The target is an alpha/beta hydrolase from Alcaligenes: MTSSLPWGGSEGAVIVHLLAAQTSYLDAVVSFNGGGRWFQDDVLYSVSVEAMPAADKKAMLEGLGDFLKQAKAGLDTDMSQHGRDWWQQMLNLDQADVLRKIGIPALVIQSGRDTSVSPQAAAQMLVQVDNPHLVRRTYPDLDHGMNQPDGSSAMPQVVGDIAQWLNQLKRGTP

The starting binder is a nanobody, numbered sequentially along its chain: EVQLVESGGGVVQPGGSLRLSCVASRITDSLPFMAWYRQTPGNQRDWLATILGNIGQIYADSVKGRFTVSRDNAKNTVYLQMNSLRPEDTALYYCRDFLGGYWGQGTLVTVSS

Here is the predicted structure of the unmutated complex.
Amino acid sequence: MTSSLPWGGSEGAVIVHLLAAQTSYLDAVVSFNGGGRWFQDDVLYSVSVEAMPAADKKAMLEGLGDFLKQAKAGLDTDMSQHGRDWWQQMLNLDQADVLRKIGIPALVIQSGRDTSVSPQAAAQMLVQVDNPHLVRRTYPDLDHGMNQPDGSSAMPQVVGDIAQWLNQLKRGTP
Amino acid sequence: EVQLVESGGGVVQPGGSLRLSCVASRITDSLPFMAWYRQTPGNQRDWLATILGNIGQIYADSVKGRFTVSRDNAKNTVYLQMNSLRPEDTALYYCRDFLGGYWGQGTLVTVSS
Repeated sequence: MTSSLPWGGSEGAVIVHLLAAQTSYLDAVVSFNGGGRWFQDDVLYSVSVEAMPAADKKAMLEGLGDFLKQAKAGLDTDMSQHGRDWWQQMLNLDQADVLRKIGIPALVIQSGRDTSVSPQAAAQMLVQVDNPHLVRRTYPDLDHGMNQPDGSSAMPQVVGDIAQWLNQLKRGTP
Repeated sequence: EVQLVESGGGVVQPGGSLRLSCVASRITDSLPFMAWYRQTPGNQRDWLATILGNIGQIYADSVKGRFTVSRDNAKNTVYLQMNSLRPEDTALYYCRDFLGGYWGQGTLVTVSS
């Protein structure tokens, strides 16, 4: 009935994967840079790649670890109840399990120069999930926001690639 | 998409003070990890300070004791109070949503006599 193609990046990638895994009315989904199996590892990765003095980085990683421990347990982190619920749900979500349950075509896009989520962790998770509905597309030179090294947006090219993928689905679907 | 707008920059004498503001919009809740950076021409942005949710704040050695970061969650605003300013603090100052990777456009601080 409804022809729908939700897409989302970063947090939105997790959301569209959950929708694809839990509902039956979507035709396909597209996700961008959704990270690896556990969100907490992506958060720690983002600090680990920062260019800052080692002592400062260590202090940040220790403080971040304390925050993540509290947030995973649903403890008050000086946020609204919606914010506390969001962090607890994200940190306790096994994204590999979500991806295994997707029964519709899903295009999973990953940038190679992503400093917010680990491209290596995301790739490793997709190999281990081994779900034939997932199609992985990588752009080794793009950043988290889908920009080229010179700062220009690659979204026109990426949108074109998505359109091509959608055309293949229509021709291949009875 | 998060949008960040810095303000409060200007010209100040050595030893003076400024308070920078960073207002976040298009957010669903307060941003737990906000950071301040600064940049001089031809150089990478230098990290200055980070707010770590409700845990506290961490500062680079070059600004400890002179700069204080704080937030007002009701206004979705992060502040950088800069005291005892020196000519070497002259730079374009940026706020950053650390986890989302979004940057503001910056506010210029000039410290000169």

All structures and binding outcomes here come from a computational model, and none has been measured experimentally.

## Variant 1: D29T + G100N

D29T + G100N is predicted to be deleterious. In the parent, here the starting nanobody, D29 in CDR1 hydrogen-bonds to target S80 and the backbone of G83, while G100 in CDR3 has no stable contact. Threonine removes a charge, and asparagine restricts a flexible backbone position. The model cannot place this variant reliably, so the new contacts are unknown and neither mutation can be singled out.

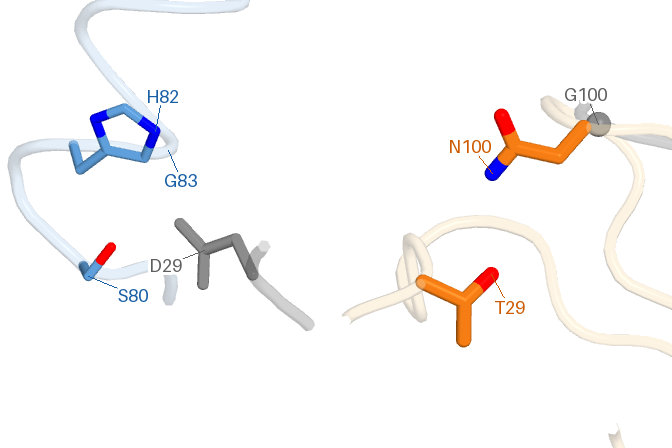
D29T + G100N laid onto the parent's pose near target S80, H82 and G83, with old side chains gray, new ones orange and target residues blue. Throughout, dashed lines are the polar contacts of just the one model drawn; the description keeps to bonds found in a majority of the models.

## Variant 2: D29E + I58T

D29E + I58T is predicted to be neutral. The longer E29 gives up the aspartate's hydrogen bonds and rests against target H82. In CDR2, I58 lies against target A59 and M60, whereas the smaller, more polar T58 only grazes M60. The original contacts at both positions therefore seem dispensable, and the parent is kept.

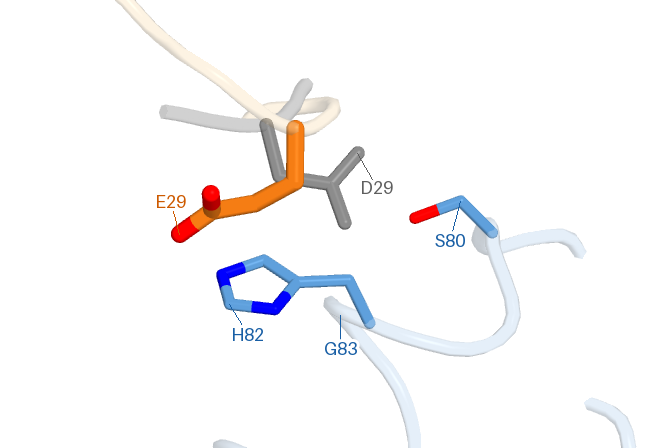
D29E with target S80, H82 and G83.

## Variant 3: P32G + N54Y

Predicted affinity decreases with P32G + N54Y. The parent's P32, in CDR1, sits against target F67 and W87. Its N54, in CDR2, hydrogen-bonds to the backbone of target D76 and touches T77 and D78 in the same loop. Glycine removes a rigid, nonpolar ring, and tyrosine may be too bulky for that loop. Either could matter, but the variant's position on the target is too uncertain to tell.

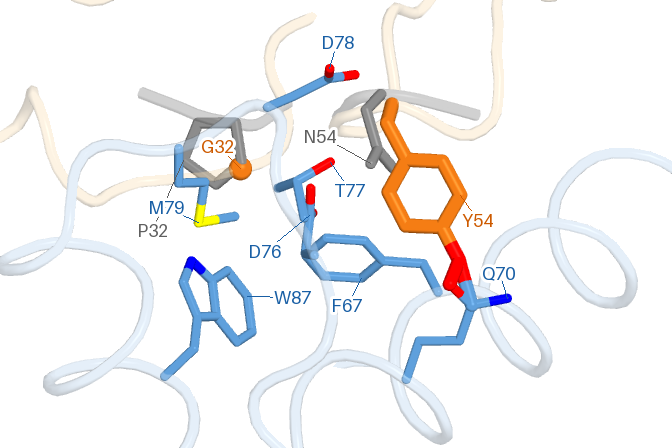
P32G + N54Y with target F67, W87 and the D76 to M79 loop.

## Variant 4: P32L + F33M

P32L + F33M underperforms in silico, and no dependable binding arrangement emerges. In the parent, these CDR1 neighbors cover a hydrophobic patch on the target's helices, with P32 against F67 and W87, and F33 against L64 and F67. Both replacements are also hydrophobic, so nonpolar character alone appears insufficient. Proline's shape or backbone constraint may matter, although the paired change cannot establish that.

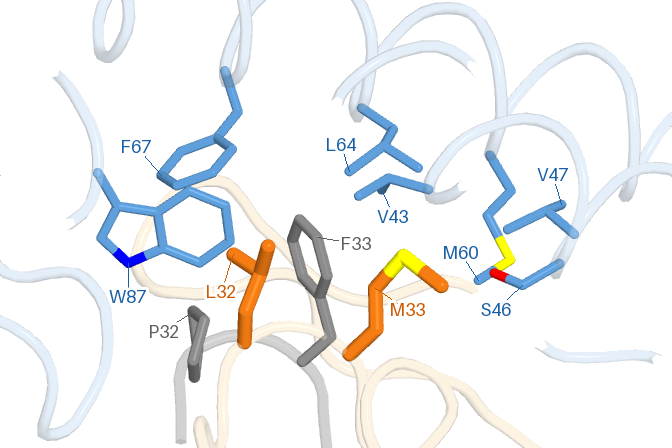
P32L + F33M with target L64, F67 and W87.

## Variant 5: T50K + N54Y

T50K + N54Y is predicted to diminish binding sharply. The parent's T50, in CDR2, touches target M60, so lysine would put a long, charged side chain beside a nonpolar one. Tyrosine again replaces the asparagine that bonds to the target's D76 backbone. Both are plausible liabilities, but the model finds no convincing complex in which to examine them.

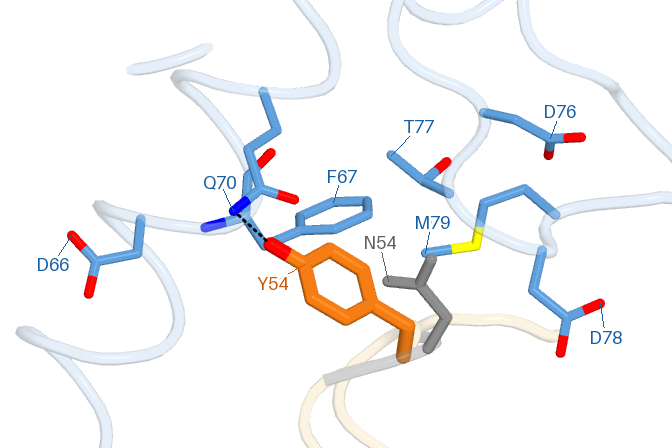
N54Y with target F67, Q70 and the D76 to M79 loop.

## Variant 6: S30L + N54L

With S30L + N54L, the nanobody is much less likely to bind, by the model, and its placement is unresolved. S30 in CDR1 has no persistent target contact in the parent. Leucine at binder position 54 is close to asparagine in size but cannot form side-chain hydrogen bonds. The poor showing of both tyrosine and leucine suggests that the target loop prefers a compact polar partner, though each came with another mutation.

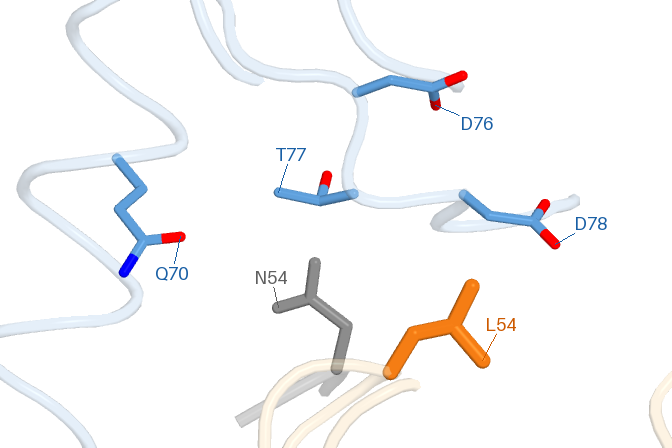
N54L with target Q70, D76, T77 and D78.

## Variant 7: G56K + L99F

G56K + L99F is predicted to boost binding. In CDR3, L99 touches target W87, whereas F99 reaches F39 and V43, helical residues whose nonpolar side chains suit a broad aromatic ring. In CDR2, G56 has no lasting contact, but K56 lies against target G63. Binder N54 also gains a hydrogen bond to target D78. Better filling of the hydrophobic surface is a reasonable explanation, although the credit cannot be divided between the mutations. This variant becomes the parent.

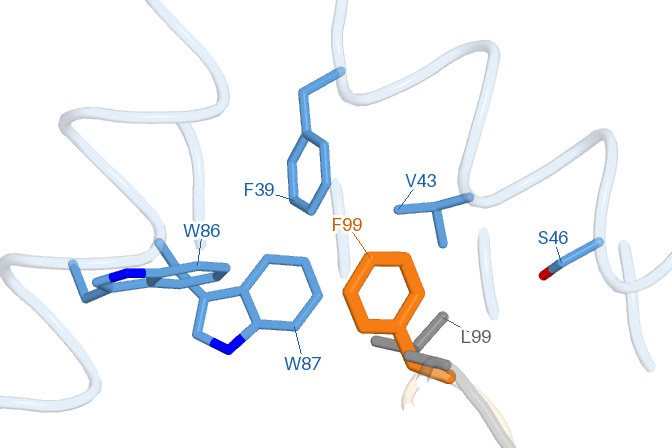
L99F with target F39, V43, S46, W86 and W87.

## Variant 8: G53S + Y59F

Predicted affinity is essentially unchanged by G53S + Y59F, both in CDR2. G53 only brushes target T77, while S53 sits against D78. F59 loses the tyrosine's marginal contact with target D56. Elsewhere, binder S30 meets target W86, and backbone hydrogen bonds link binder N54 to target D78 and binder F99 to target S116. However, binder P32 loses target F67. These gains and losses may offset one another, and the parent stays.

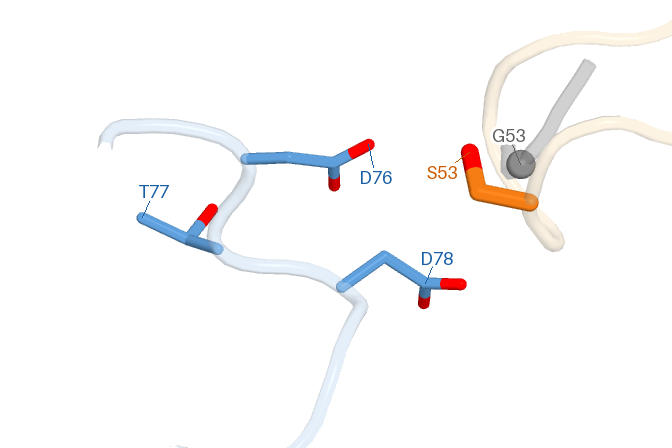
G53S with target D76, T77 and D78.

## Variant 9: I58L + F99N

I58L + F99N is predicted to be deleterious. L58 keeps the contact with target M60 but loses A59. Where the F99 ring presses against target F39 and V43, the small, polar N99 only skims S10, F39 and W86. Since a variant carrying threonine at binder position 58 was tolerated, the loss of hydrophobic contact at position 99 is the likelier cause.

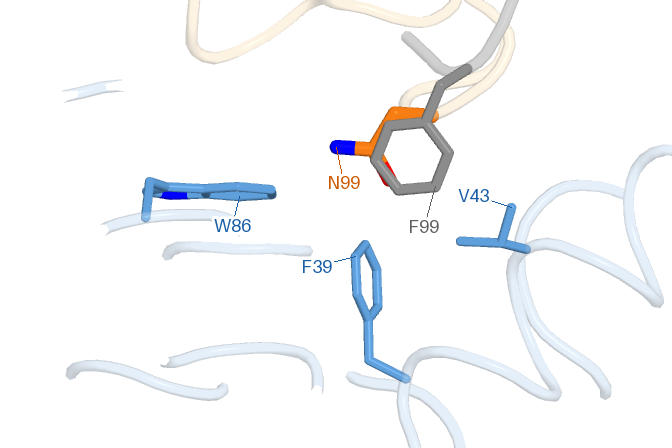
F99N with target F39, V43 and W86.

## Variant 10: G53L + F98L

G53L + F98L underperforms badly in silico. The parent's F98, in CDR3, spans target S46, V47, E50 and M60, a surface that leucine would probably cover less fully. At binder position 53, where serine was tolerated, leucine adds considerably more bulk near target T77. Lost coverage and crowding are both possible, and with no trustworthy model of the complex they cannot be separated.

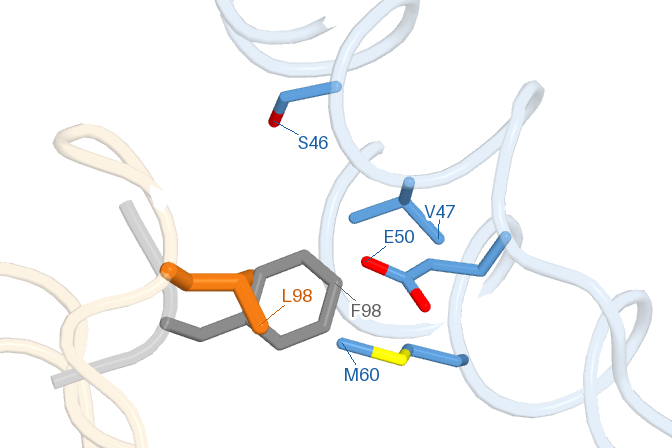
F98L with target S46, V47, E50 and M60.

## Variant 11: L52K + Y59T

L52K + Y59T is predicted to be neutral. The parent's L52, in CDR2, lies against target G63 and L64. K52 instead runs along F67 and forms salt bridges with the acidic D76 and D78, while T59 loses the faint contact with target D56. Binder W47, I58 and F99 pick up target P53, D56 and V47, respectively, but binder N54 loses its hold on D78. The salt bridges may simply replace existing interactions without adding to them, and the parent is retained.

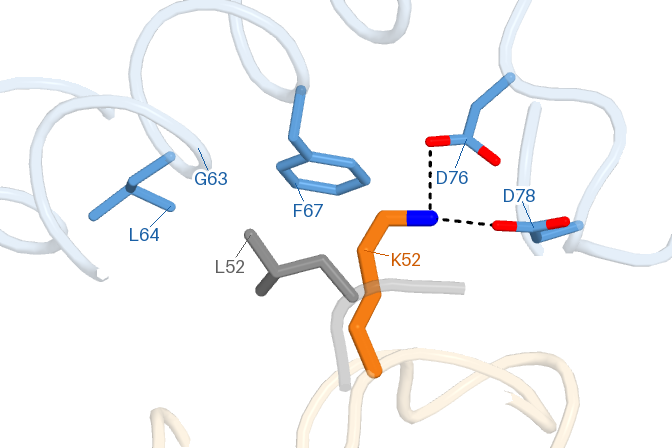
L52K with target G63, L64, F67, D76 and D78.

## Variant 12: F33M + L52F

F33M + L52F neither boosts nor diminishes predicted binding. M33 preserves the phenylalanine's contact with target L64 and adds M60, while F52 meets the same G63 and L64 as leucine does. Both positions seem to accept different nonpolar shapes. This also points to P32L as the likelier problem in variant 4, although the surrounding sequence differs. The parent is unchanged.

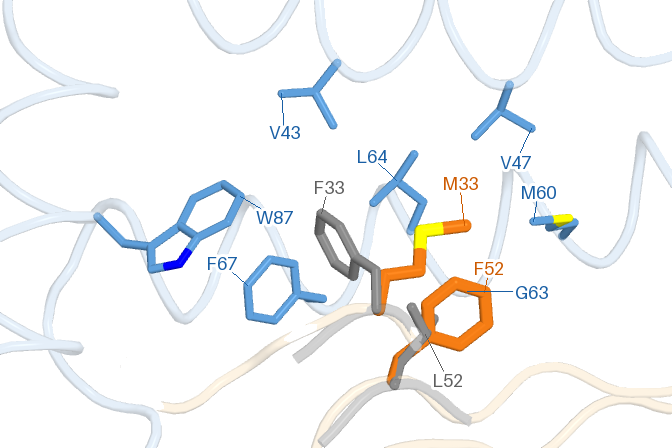
F33M + L52F with target M60, G63, L64 and F67.

## Variant 13: D29S + F98Y

Predicted affinity increases with D29S + F98Y, which becomes the parent. Y98 keeps the ring contacts with target S46, V47, E50 and M60, and adds hydrogen bonds to E50 and the S46 backbone. Tyrosine plausibly suits this site because it offers both a nonpolar face and a hydroxyl group. D29 was by now only grazing target G83, and S29 has no stable contact. Binder D61 also gains a backbone hydrogen bond with target D56. The new contacts point toward F98Y, but removing a negative charge near an acidic target surface could contribute too.

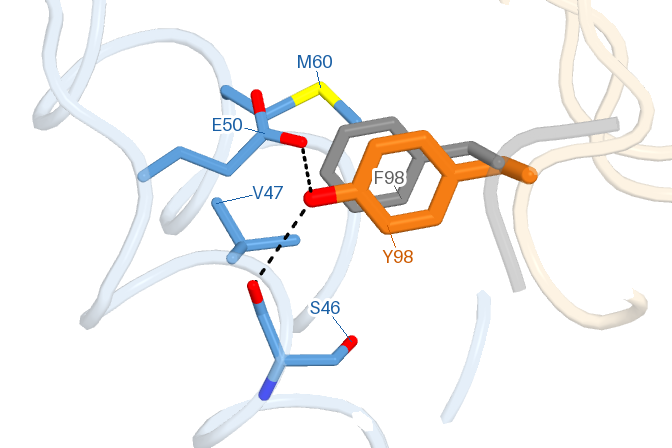
F98Y with target S46, V47, E50 and M60.

## Variant 14: F33A + G100R

F33A + G100R outperforms the parent in silico and replaces it. Where G100 has no steady partner, R100 forms a salt bridge with target E11 and lies against W87, using both its charged tip and its long side chain. A33 keeps only a trace of the phenylalanine's contact with target L64. Meanwhile, binder F99 gains target F67 and L68, perhaps because alanine leaves more room, and binder Y37 settles against target E50.

The predicted gain comes despite the loss of Y98's hydrogen bonds and of a salt bridge between binder K56 and target D66. Either mutation, or both, may be responsible.

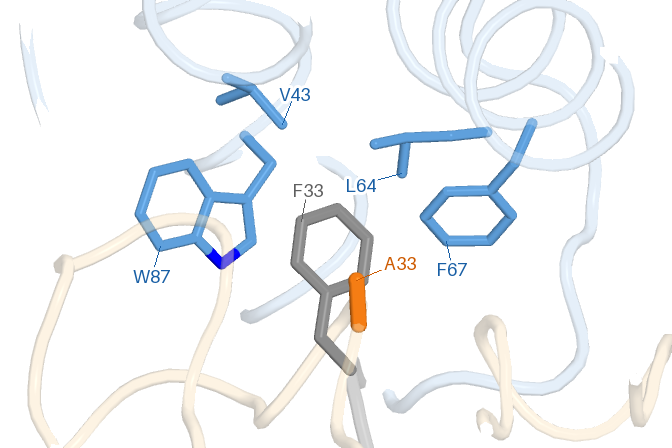
F33A with target V43, L64, F67 and W87.

## Variant 15: L52I + Q57I

L52I + Q57I leaves the nanobody about as likely to bind, by the model. I52 keeps leucine's contacts with target G63, L64 and F67 and adds M60. Neither residue at binder position 57, in CDR2, engages the target consistently. Nearby, binder N54 loses its hydrogen bonds to target T77 and D78, and binder I55 loses T77. More contact with the helix may compensate for less with the loop. The parent is kept.

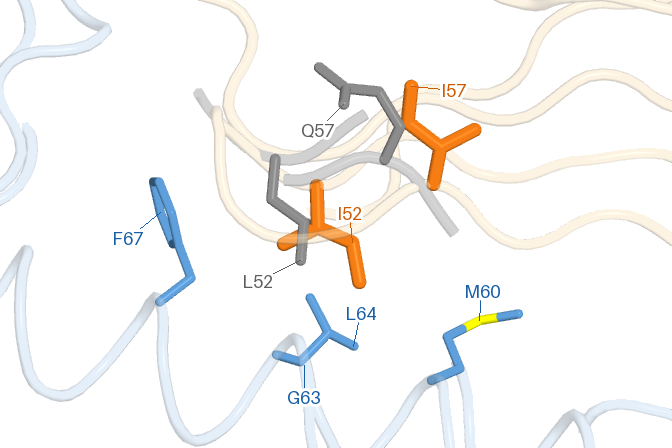
L52I + Q57I with target M60, G63, L64 and F67.

## Variant 16: L52I + F99L

L52I + F99L is predicted to be strongly deleterious, and the model cannot settle on a binding arrangement. The parent's L52 touches target G63, L64 and F67, and its F99 is nestled among target F39, V43, F67, L68 and W87. Because L52I was tolerated in variant 15, F99L is the probable cause. Leucine served in the starting nanobody, but with binder F33 now reduced to alanine, the interface may depend more on the larger ring at position 99.

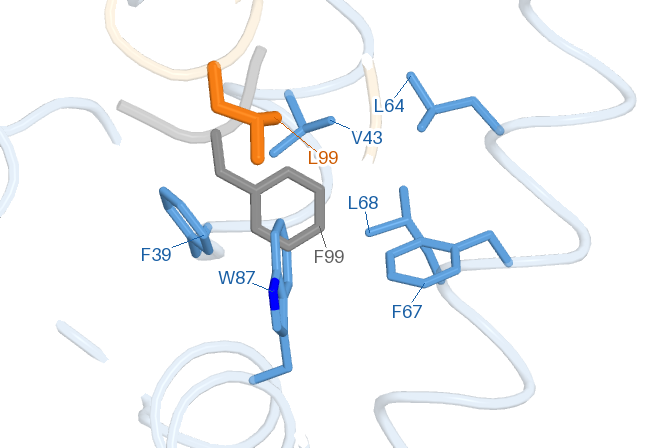
F99L with target F39, V43, L64, F67, L68 and W87.

## The final design

Variant 14 is the best overall, carrying D29S + F33A + G56K + F98Y + L99F + G100R. Its predicted binding is far better than that of the starting nanobody, although confidence in the modelled interface is only moderate.

Final sequence: EVQLVESGGGVVQPGGSLRLSCVASRITSSLPAMAWYRQTPGNQRDWLATILGNIKQIYADSVKGRFTVSRDNAKNTVYLQMNSLRPEDTALYYCRDYFRGYWGQGTLVTVSS

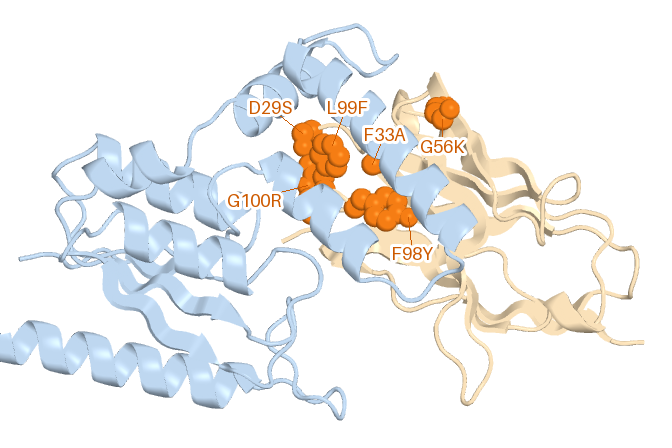
The final complex, with the target pale blue, the binder pale orange and side chains that differ from the start as orange spheres.

## What the target wants from a binder

The predictions favor covering the target's hydrophobic helices with aromatic CDR3 residues. Phenylalanine at binder position 99 fits among target F39, V43, F67, L68 and W87, and tyrosine at 98 covers V47 and M60. Binder P32, L52, I55 and I58, together with framework W47, extend the nonpolar contact.

Around this patch, the model favors polar partners for acidic target residues: binder R100 for E11, Y37 and R96 for E50, and N54 for the loop containing D78. Binder Y37, W47 and R96 were never varied, so their roles rest on contacts alone. Binder positions 33, 52 and 59 tolerate several side chains, and 29 needs no target contact.

The predictions argue against shrinking the rings at binder positions 98 and 99, replacing P32, or swapping N54 for leucine or tyrosine. Lysine at 50 and leucine at 53 are also suspect. Because every variant changed a pair of residues, these preferences remain inferences, with the clearest support for phenylalanine at position 99.